The target is a bacterial PilZ domain-containing protein.

Target sequence: MASESADIDRRGQKRYIMREGTYAFLRPPSNKIGQIIDISMSGLAFCYFSTNGASRDAQGLDLLVEEGLCLENIPYTTVNDFVLPNEQPFSQITMRRRCIKFGPLSVKHKQHLQQLIERYGCEA

Starting nanobody, numbered sequentially along the chain: QVQLVESGGGLVQAGGSLRLSCAASGYTLSGYQIGWFRQAPGKEREGVAAMFPDIPFTLYADSVKGRFTISRDKGKNTVYLQMDSLKPEDTATYYCAAFNAQDIPNNKFHWGQGTQVTVSS

This is the structural model for those sequences.
Amino acid sequence: MASESADIDRRGQKRYIMREGTYAFLRPPSNKIGQIIDISMSGLAFCYFSTNGASRDAQGLDLLVEEGLCLENIPYTTVNDFVLPNEQPFSQITMRRRCIKFGPLSVKHKQHLQQLIERYGCEA
Amino acid sequence: QVQLVESGGGLVQAGGSLRLSCAASGYTLSGYQIGWFRQAPGKEREGVAAMFPDIPFTLYADSVKGRFTISRDKGKNTVYLQMDSLKPEDTATYYCAAFNAQDIPNNKFHWGQGTQVTVSS
């Protein structure tokens, strides 16, 4: 059994696979939302549908669960973003994977992020 | 296994309307990103509309914005595509697709078999 998401990320933080029902939203002007794949105290990766190449980094990042907004306005930068390969190619609306790095987190952001990880994260 | 079945296609005159349905079995659609796609003969399959059934977010291709509406029936495992003001250019086989980033092993799209929409001029 591979233990991919329990490993240390490139910034020394433990990484967790996230349960279904967790989403990342890139605030305007990006307006991208998608399902979180994994997360650490320093960043996350998520998959989203997109119609265009919007501005990469904008105001901030929100994290959502089925019950609603969980964290809001987290500073971030994009580390990587690419179109996911698939057996049936398609256009106009594409599926992308984006890896992001959090900027400086407030104490409140850190507390809420830890709570989110404890509730929805899975150890390897 | 997620299985998707589209229905509601048919022949309609330009300016008319159709409502497509995508029924899922095997898993609930909550936790999936759902999209409608279309493919005309000899053309690349293109995304038309997408949504998350559990949060208020929808996305449309420019070519259908303002004419098509994606929605779900709360309590049913079904997603719809309401197509209004149809044009001959909308003629295609329409597919629904479901994607969950946590589906092991490959982040695989689950495609339906498609339903034909033909818009006569």
């Amino acid at each position: 059994m591979a233990s991919e998401s329990a490993d240390i990320d490139r910034r020394g933080q433990k990484r967790y696979i996230m349960r279904e029902g967790t989403y990342a939203f890139l605030r305007p002007p990006s307006n991208k939302i998608g399902q979180i794949i994994d997360i650490s105290m320093s960043g996350l990766a998520f998959c989203y549908f997109s119609t265009n190449g919007a501005s990469r980094d904008a105001q901030g990042l929100d994290l959502l669960v089925e019950e609603g907004l969980c964290l809001e306005n987290i500073p971030y930068t994009t580390v990587n973003d690419f179109v996911l390969p698939n057996e049936q190619p398609f256009s106009q609306i594409t599926m992308r994977r984006r890896c992001i790095k959090f900027g400086p987190l407030s104490v409140k952001h850190k507390q809420h992020l830890q709570q989110l990880i404890e509730r929805y994260g899975c150890e390897a | 296994q997620v299985q998707l079945v589209e229905s509601g296609g048919g022949l309609v005159q330009a300016g008319g309307s159709l409502r497509l349905s995508c029924a899922a079995s095997g898993y609930t659609l909550s936790g999936y990103q759902i999209g409608w796609f279309r493919q005309a003969p000899g053309k690349e399959r293109e995304g038309v509309a997408a949504m998350f059934p559990d949060i208020p977010f929808t996305l449309y291709a420019d070519s259908v914005k303002g004419r098509f509406t994606i929605s779900r029936d709360k309590g049913k495992n079904t997603v719809y595509l309401q197509m209004d003001s149809l044009k001959p250019e909308d003629t295609a086989t329409y597919y629904c697709a479901a994607f969950n980033a946590q589906d092991i092993p490959n982040n695989k799209f689950h495609w339906g078999q498609g339903t034909q929409v033909t818009v006569s001029s």

All structures and binding effects described here are computed, and none has been tested experimentally.

## Step 1: positions 30 and 54

The binder changes from S to R at position 30 (CDR1) and D to L at position 54 (CDR2). S30 has no stable contact, and D54 lies near the like-charged target E66. Predicted affinity is higher, and this design becomes the parent. R30 forms a salt bridge with E66, while L54 rests against target Y23 and E66. Trading repulsion for attraction probably helps, though the two contributions cannot be separated.

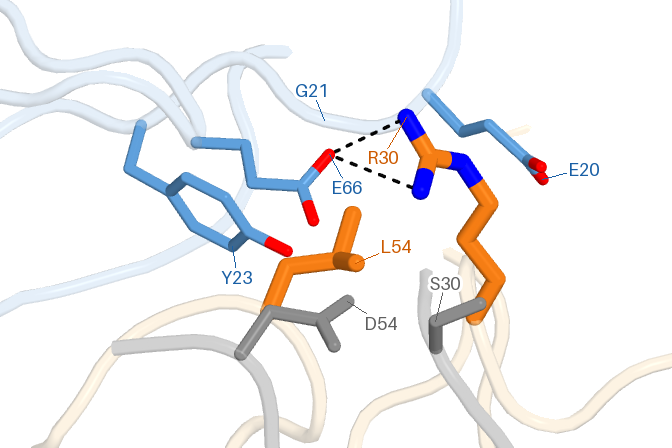
S to R at 30 and D to L at 54 near target Y23 and E66, with old side chains gray, new ones orange and target residues blue. These views use one predicted model apiece and draw its polar contacts as dashes; the text goes by what most predictions agree on, which may be fewer bonds.

## Step 2: positions 50 and 52

CDR2 takes A to K at position 50 and F to Y at position 52. A50 touches target F49, and F52 touches target Y23, I33 and G34. Predicted affinity is much lower, so the parent stays. Y52 hydrogen-bonds to the I33 backbone and K50 still meets F49, but the binder shifts. A long, charged side chain may fit poorly against that ring.

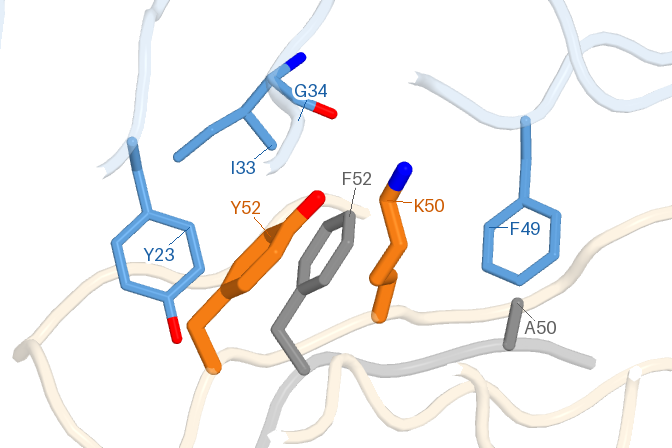
A to K at 50 and F to Y at 52, with target Y23, I33 and F49.

## Step 3: positions 57, 59 and 102

The substitutions are F to I at position 57, L to V at position 59 and Q to M at position 102. In CDR2, F57 contacts target I33 and L59 target F49; in CDR3, Q102 hydrogen-bonds to the target backbone at M18 and I36. The variant has much lower predicted affinity and is dropped. The binder moves, and although I57 retains its contact, V59 loses F49 and M102 offers only packing. Either loss could matter.

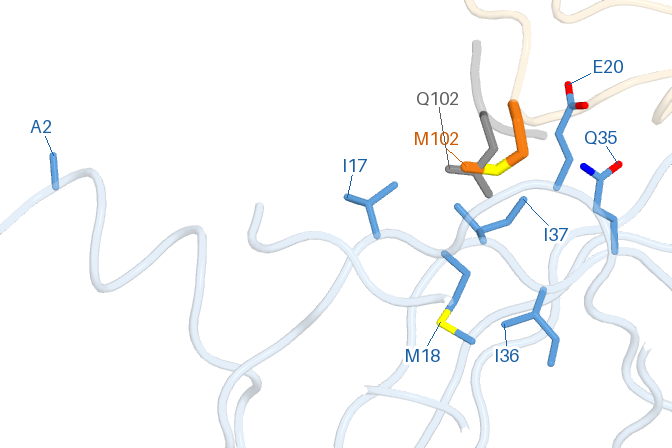
Q to M at 102, with target M18, E20, Q35, I36 and I37.

## Step 4: positions 54, 57 and 102

This step combines L to Y at position 54, F to L at position 57 and Q to R at position 102. The old residues contact target Y23 and E66, I33, and the M18 and I36 backbone, respectively. Predicted affinity is far lower, and the parent is kept. Y54 leaves Y23 for target E20 and G21, L57 still touches I33, and R102 bonds to the M18 and R19 backbone. These new contacts apparently do not compensate for those lost.

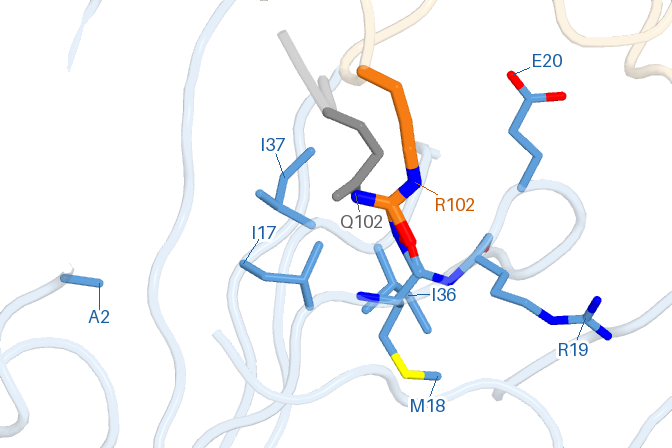
Q to R at 102, with target M18, R19, E20 and I36.

## Step 5: positions 54 and 107

L to F at position 54 accompanies N to I at position 107 (CDR3). L54 lies against target Y23 and E66, while N107 grazes target P85. Predicted affinity is lower, so neither is retained. I107 reaches target F49 and M95, but F54 turns toward target E20 and G21, and binder G31 and Q33 lose their hydrogen bonds to target Q35. A ring at 54 may push the binder out of position.

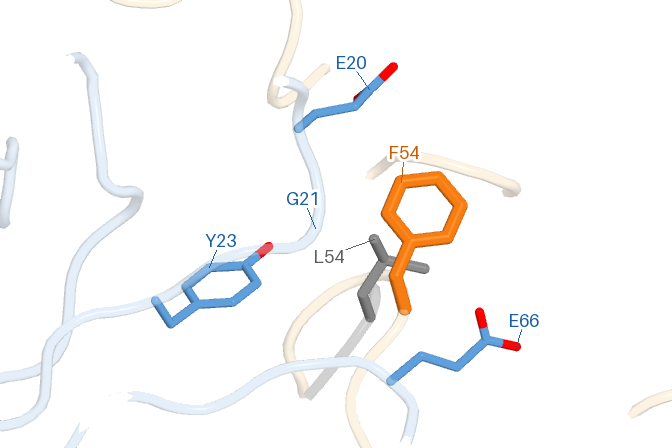
L to F at 54, with target E20, G21, Y23 and E66.

## Step 6: positions 31, 34 and 55

The substitutions are G to Y at position 31 and I to V at position 34, both in CDR1, and I to L at position 55. The G31 backbone bonds to target Q35, binder I34 brushes target F49, and I55 contacts target Y23 and I33. With higher predicted affinity, this becomes the parent. Y31 keeps the backbone bond, covers target E20 and G21, and hydrogen-bonds to target E66. It plausibly contributes most, since V34 and L55 repeat the old contacts.

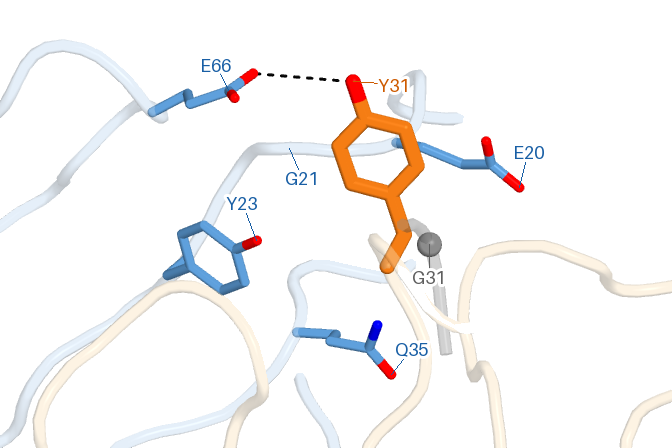
G to Y at 31, with target E20, G21, Q35 and E66.

## Step 7: positions 102 and 109

CDR3 takes Q to E at position 102 and F to I at position 109. Q102 here bonds to the target backbone at R19, G21, T22 and I36, while F109 contacts target F49, F90 and M95. Predicted affinity is much lower, leaving the parent in place. E102 loses its hydrogen bonds, probably because it cannot donate them and is repelled by target E20. The smaller I109 keeps only F90.

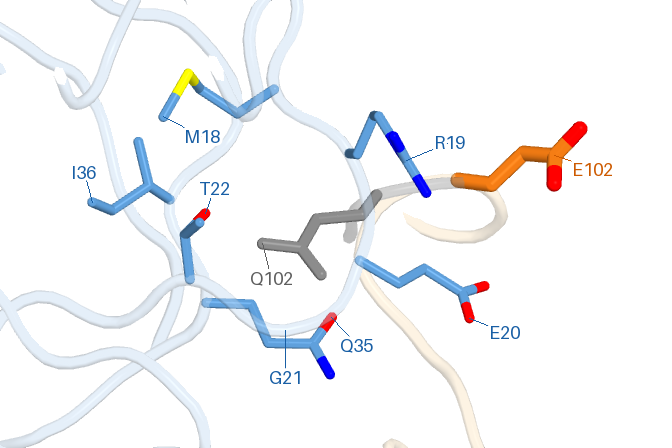
Q to E at 102, with target R19, E20, G21, T22 and I36.

## Step 8: positions 54 and 101

L to D at position 54 is paired with A to S at position 101 (CDR3). L54 touches target E66, and A101 touches target Q35 and C47. Predicted affinity is about the same, and the parent stays. D54 makes no lasting contact, while S101 adds a hydrogen bond to Q35. The effects may cancel, or L54 may matter little in this parent.

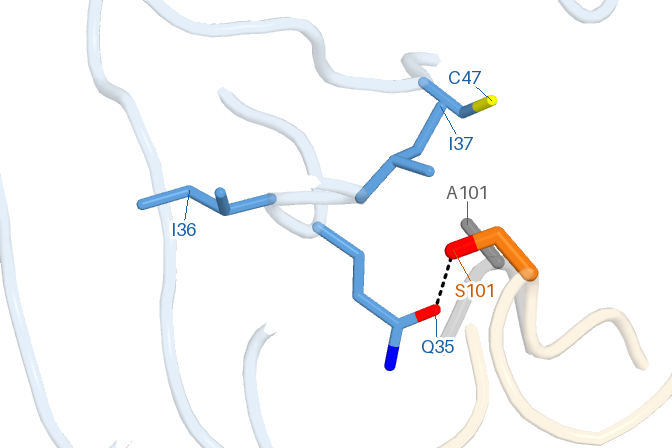
A to S at 101, with target Q35 and C47.

## Step 9: positions 52 and 99

The substitutions are F to V at position 52 and F to Y at position 99 (CDR3). F52 contacts target Y23, I33 and G34, and F99 contacts target C47, L84 and M95. Predicted affinity is higher, and both carry forward. Y99 preserves its contacts, and V52 keeps only Y23. Binder Q33 and P53 gain hydrogen bonds to target C47 and Y23, suggesting that less bulk at 52 lets the loops settle.

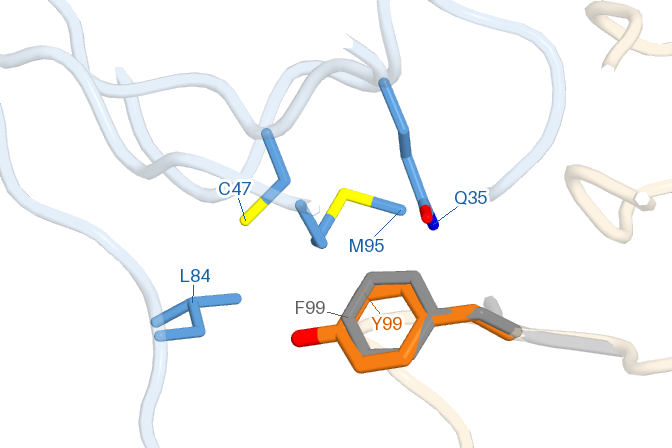
F to Y at 99, with target C47, L84 and M95.

## Step 10: positions 50, 59 and 99

This step introduces A to G at position 50, L to A at position 59 and Y to V at position 99. A50 and L59 touch target F49, L59 also reaches target S50 and T51, and Y99 contacts target C47, L84 and M95. The variant is set aside with far lower predicted affinity. Its placement is too uncertain to assign contacts, but shrinking all three side chains probably removes essential hydrophobic packing.

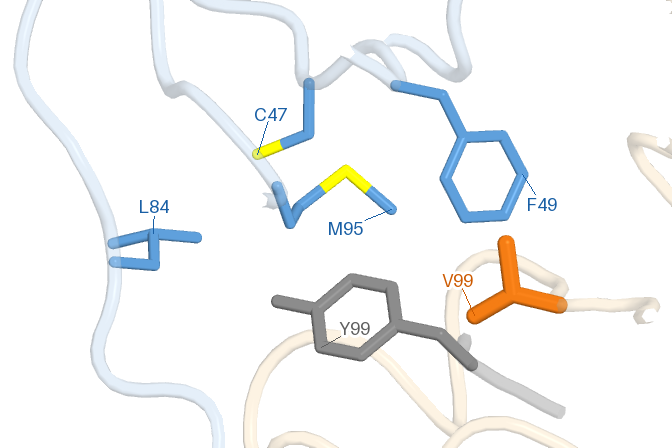
Y to V at 99, with target C47, F49, L84 and M95.

## Step 11: positions 31 and 100

Y to F at position 31 comes with N to L at position 100 (CDR3). The old side chains hydrogen-bond to target E66 and to target E20 and Q35, respectively. Predicted affinity is essentially unchanged, so the parent remains. F31 still covers target E20 and G21, while L100 makes only glancing contact. The lost hydrogen bonds appear dispensable.

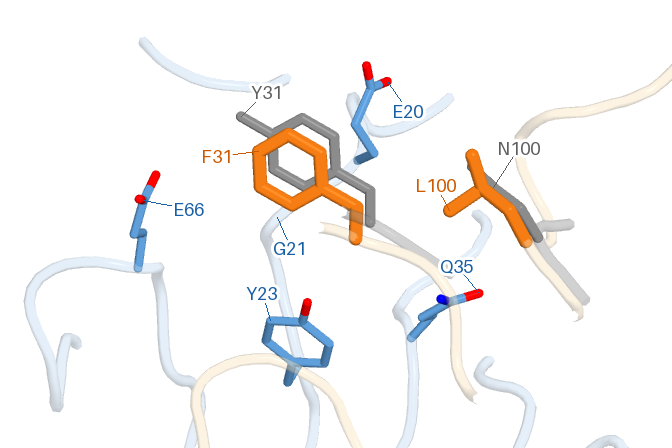
Y to F at 31 and N to L at 100, with target E20, Q35 and E66.

## Step 12: positions 59 and 102

The substitutions are L to G at position 59 and Q to H at position 102. L59 contacts target F49, S50 and T51, and Q102 lies against target E20. Predicted affinity is much lower, and both are discarded. H102 keeps E20 and bonds to the target I36 backbone, but G59 has no stable contact, and framework R45 loses its backbone bond to target S91. Removing the leucine is the likelier cause.

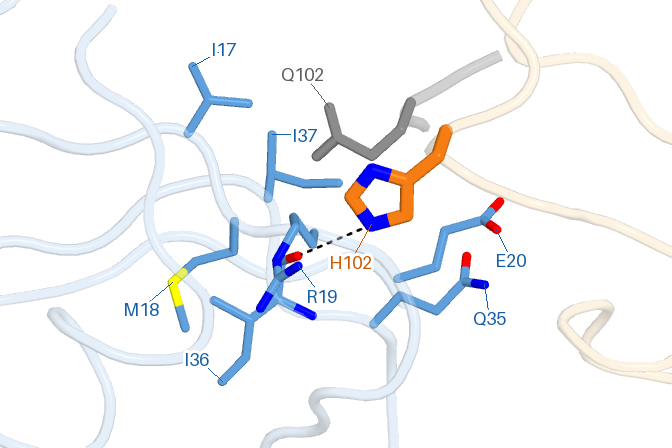
Q to H at 102, with target E20 and I36.

## Step 13: positions 33, 99 and 100

The binder takes Q to L at position 33 (CDR1), Y to I at position 99 and N to Q at position 100. Q33 bonds to the target C47 backbone, Y99 contacts target C47, L84 and M95, and N100 bonds to target E20 and Q35. Predicted affinity is far lower, and the parent stands. No reliable binding arrangement emerges. Losing the Q33 amide or the ring at 99 may be responsible.

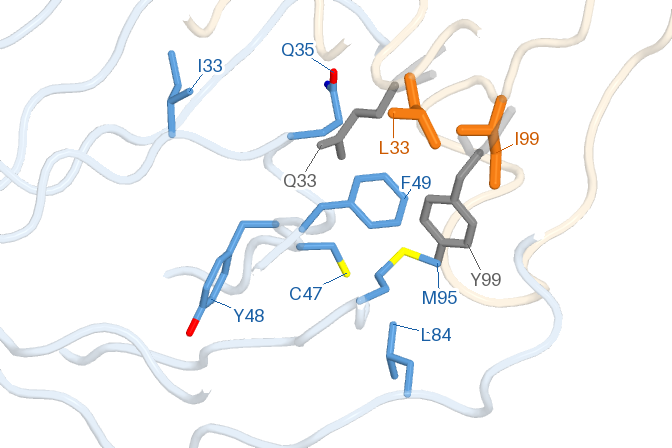
Q to L at 33 and Y to I at 99, with target Q35, C47, L84 and M95.

## Step 14: positions 52 and 53

CDR2 takes V to A at position 52 and P to A at position 53. Both old residues touch target Y23, and the P53 backbone hydrogen-bonds to it. Predicted affinity is similar, so the parent is retained. A52 only skims target I33, but A53 stays against Y23 and binder L54 joins it, perhaps offsetting the losses.

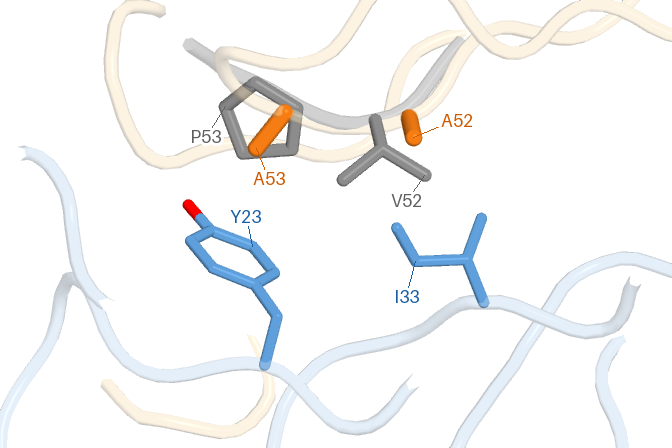
V to A at 52 and P to A at 53, with target Y23 and I33.

## Step 15: positions 53, 56 and 103

The substitutions are P to V at position 53 and P to E at position 56 in CDR2, and D to H at position 103 in CDR3. Only P53 has a stable contact, with target Y23. Predicted affinity is higher, making this the parent. V53 and E56 make no lasting contacts and H103 grazes target E20, so direct contacts do not explain the gain. Removing two prolines may help binder L54 reach target Y23 and E67, and losing D103 may ease repulsion from E20.

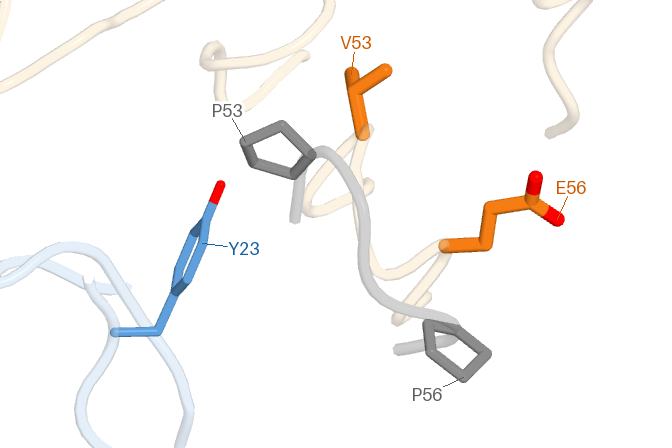
P to V at 53 and P to E at 56, with target Y23.

## Step 16: positions 31, 99 and 103

This step combines Y to N at position 31, Y to F at position 99 and H to N at position 103. Y31 contacts target E20, G21 and E66, Y99 contacts target C47, L84 and M95, and H103 brushes E20. Predicted affinity is about level, and the parent stays. N31 hydrogen-bonds to E20, while F99 and N103 repeat the old contacts. Neither tyrosine seems essential.

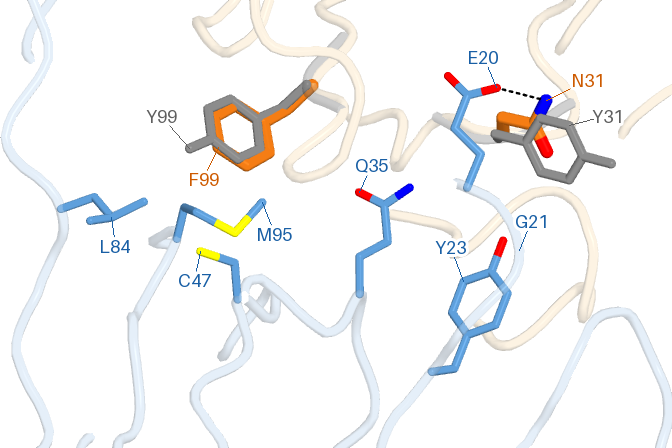
Y to N at 31 and Y to F at 99, with target E20, C47, L84 and M95.

## What the predictions favor

The best design comes from step 15 and carries the substitutions of steps 1, 6, 9 and 15. Its interface is modeled with confidence, and its predicted affinity is much higher than that of the starting nanobody.

Final sequence: QVQLVESGGGLVQAGGSLRLSCAASGYTLRYYQVGWFRQAPGKEREGVAAMVVLLEFTLYADSVKGRFTISRDKGKNTVYLQMDSLKPEDTATYYCAAYNAQHIPNNKFHWGQGTQVTVSS

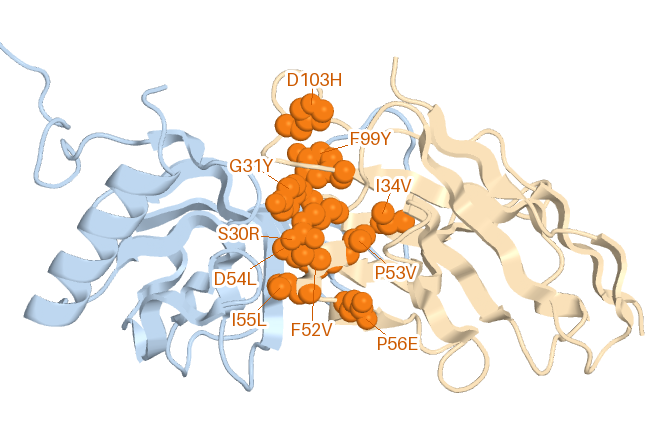
The final complex, with the target pale blue, the binder pale orange and side chains that differ from the start as orange spheres.

Because substitutions were made in groups, single-position preferences are inferences. The predictions favor hydrophobic coverage of target C47, F49, L84, F90 and M95, supplied by binder A50, L59, F109 and either Y or F at 99. Framework F37, R45 and W111, never varied, also contact target F90. Near target Y23 and I33, they favor a small side chain at binder position 52 and keeping F57.

On the polar side, they favor binder Q33 and Q102, whose amides bond to target Q35 and the target backbone, and R30 opposite target E66. Positions 31, 100 and 103 tolerate some variety. The changes to avoid are shortening L59, removing the ring at 57, 99 or 109, replacing Q33 or Q102, and placing a ring at 54 or a charged side chain at 50.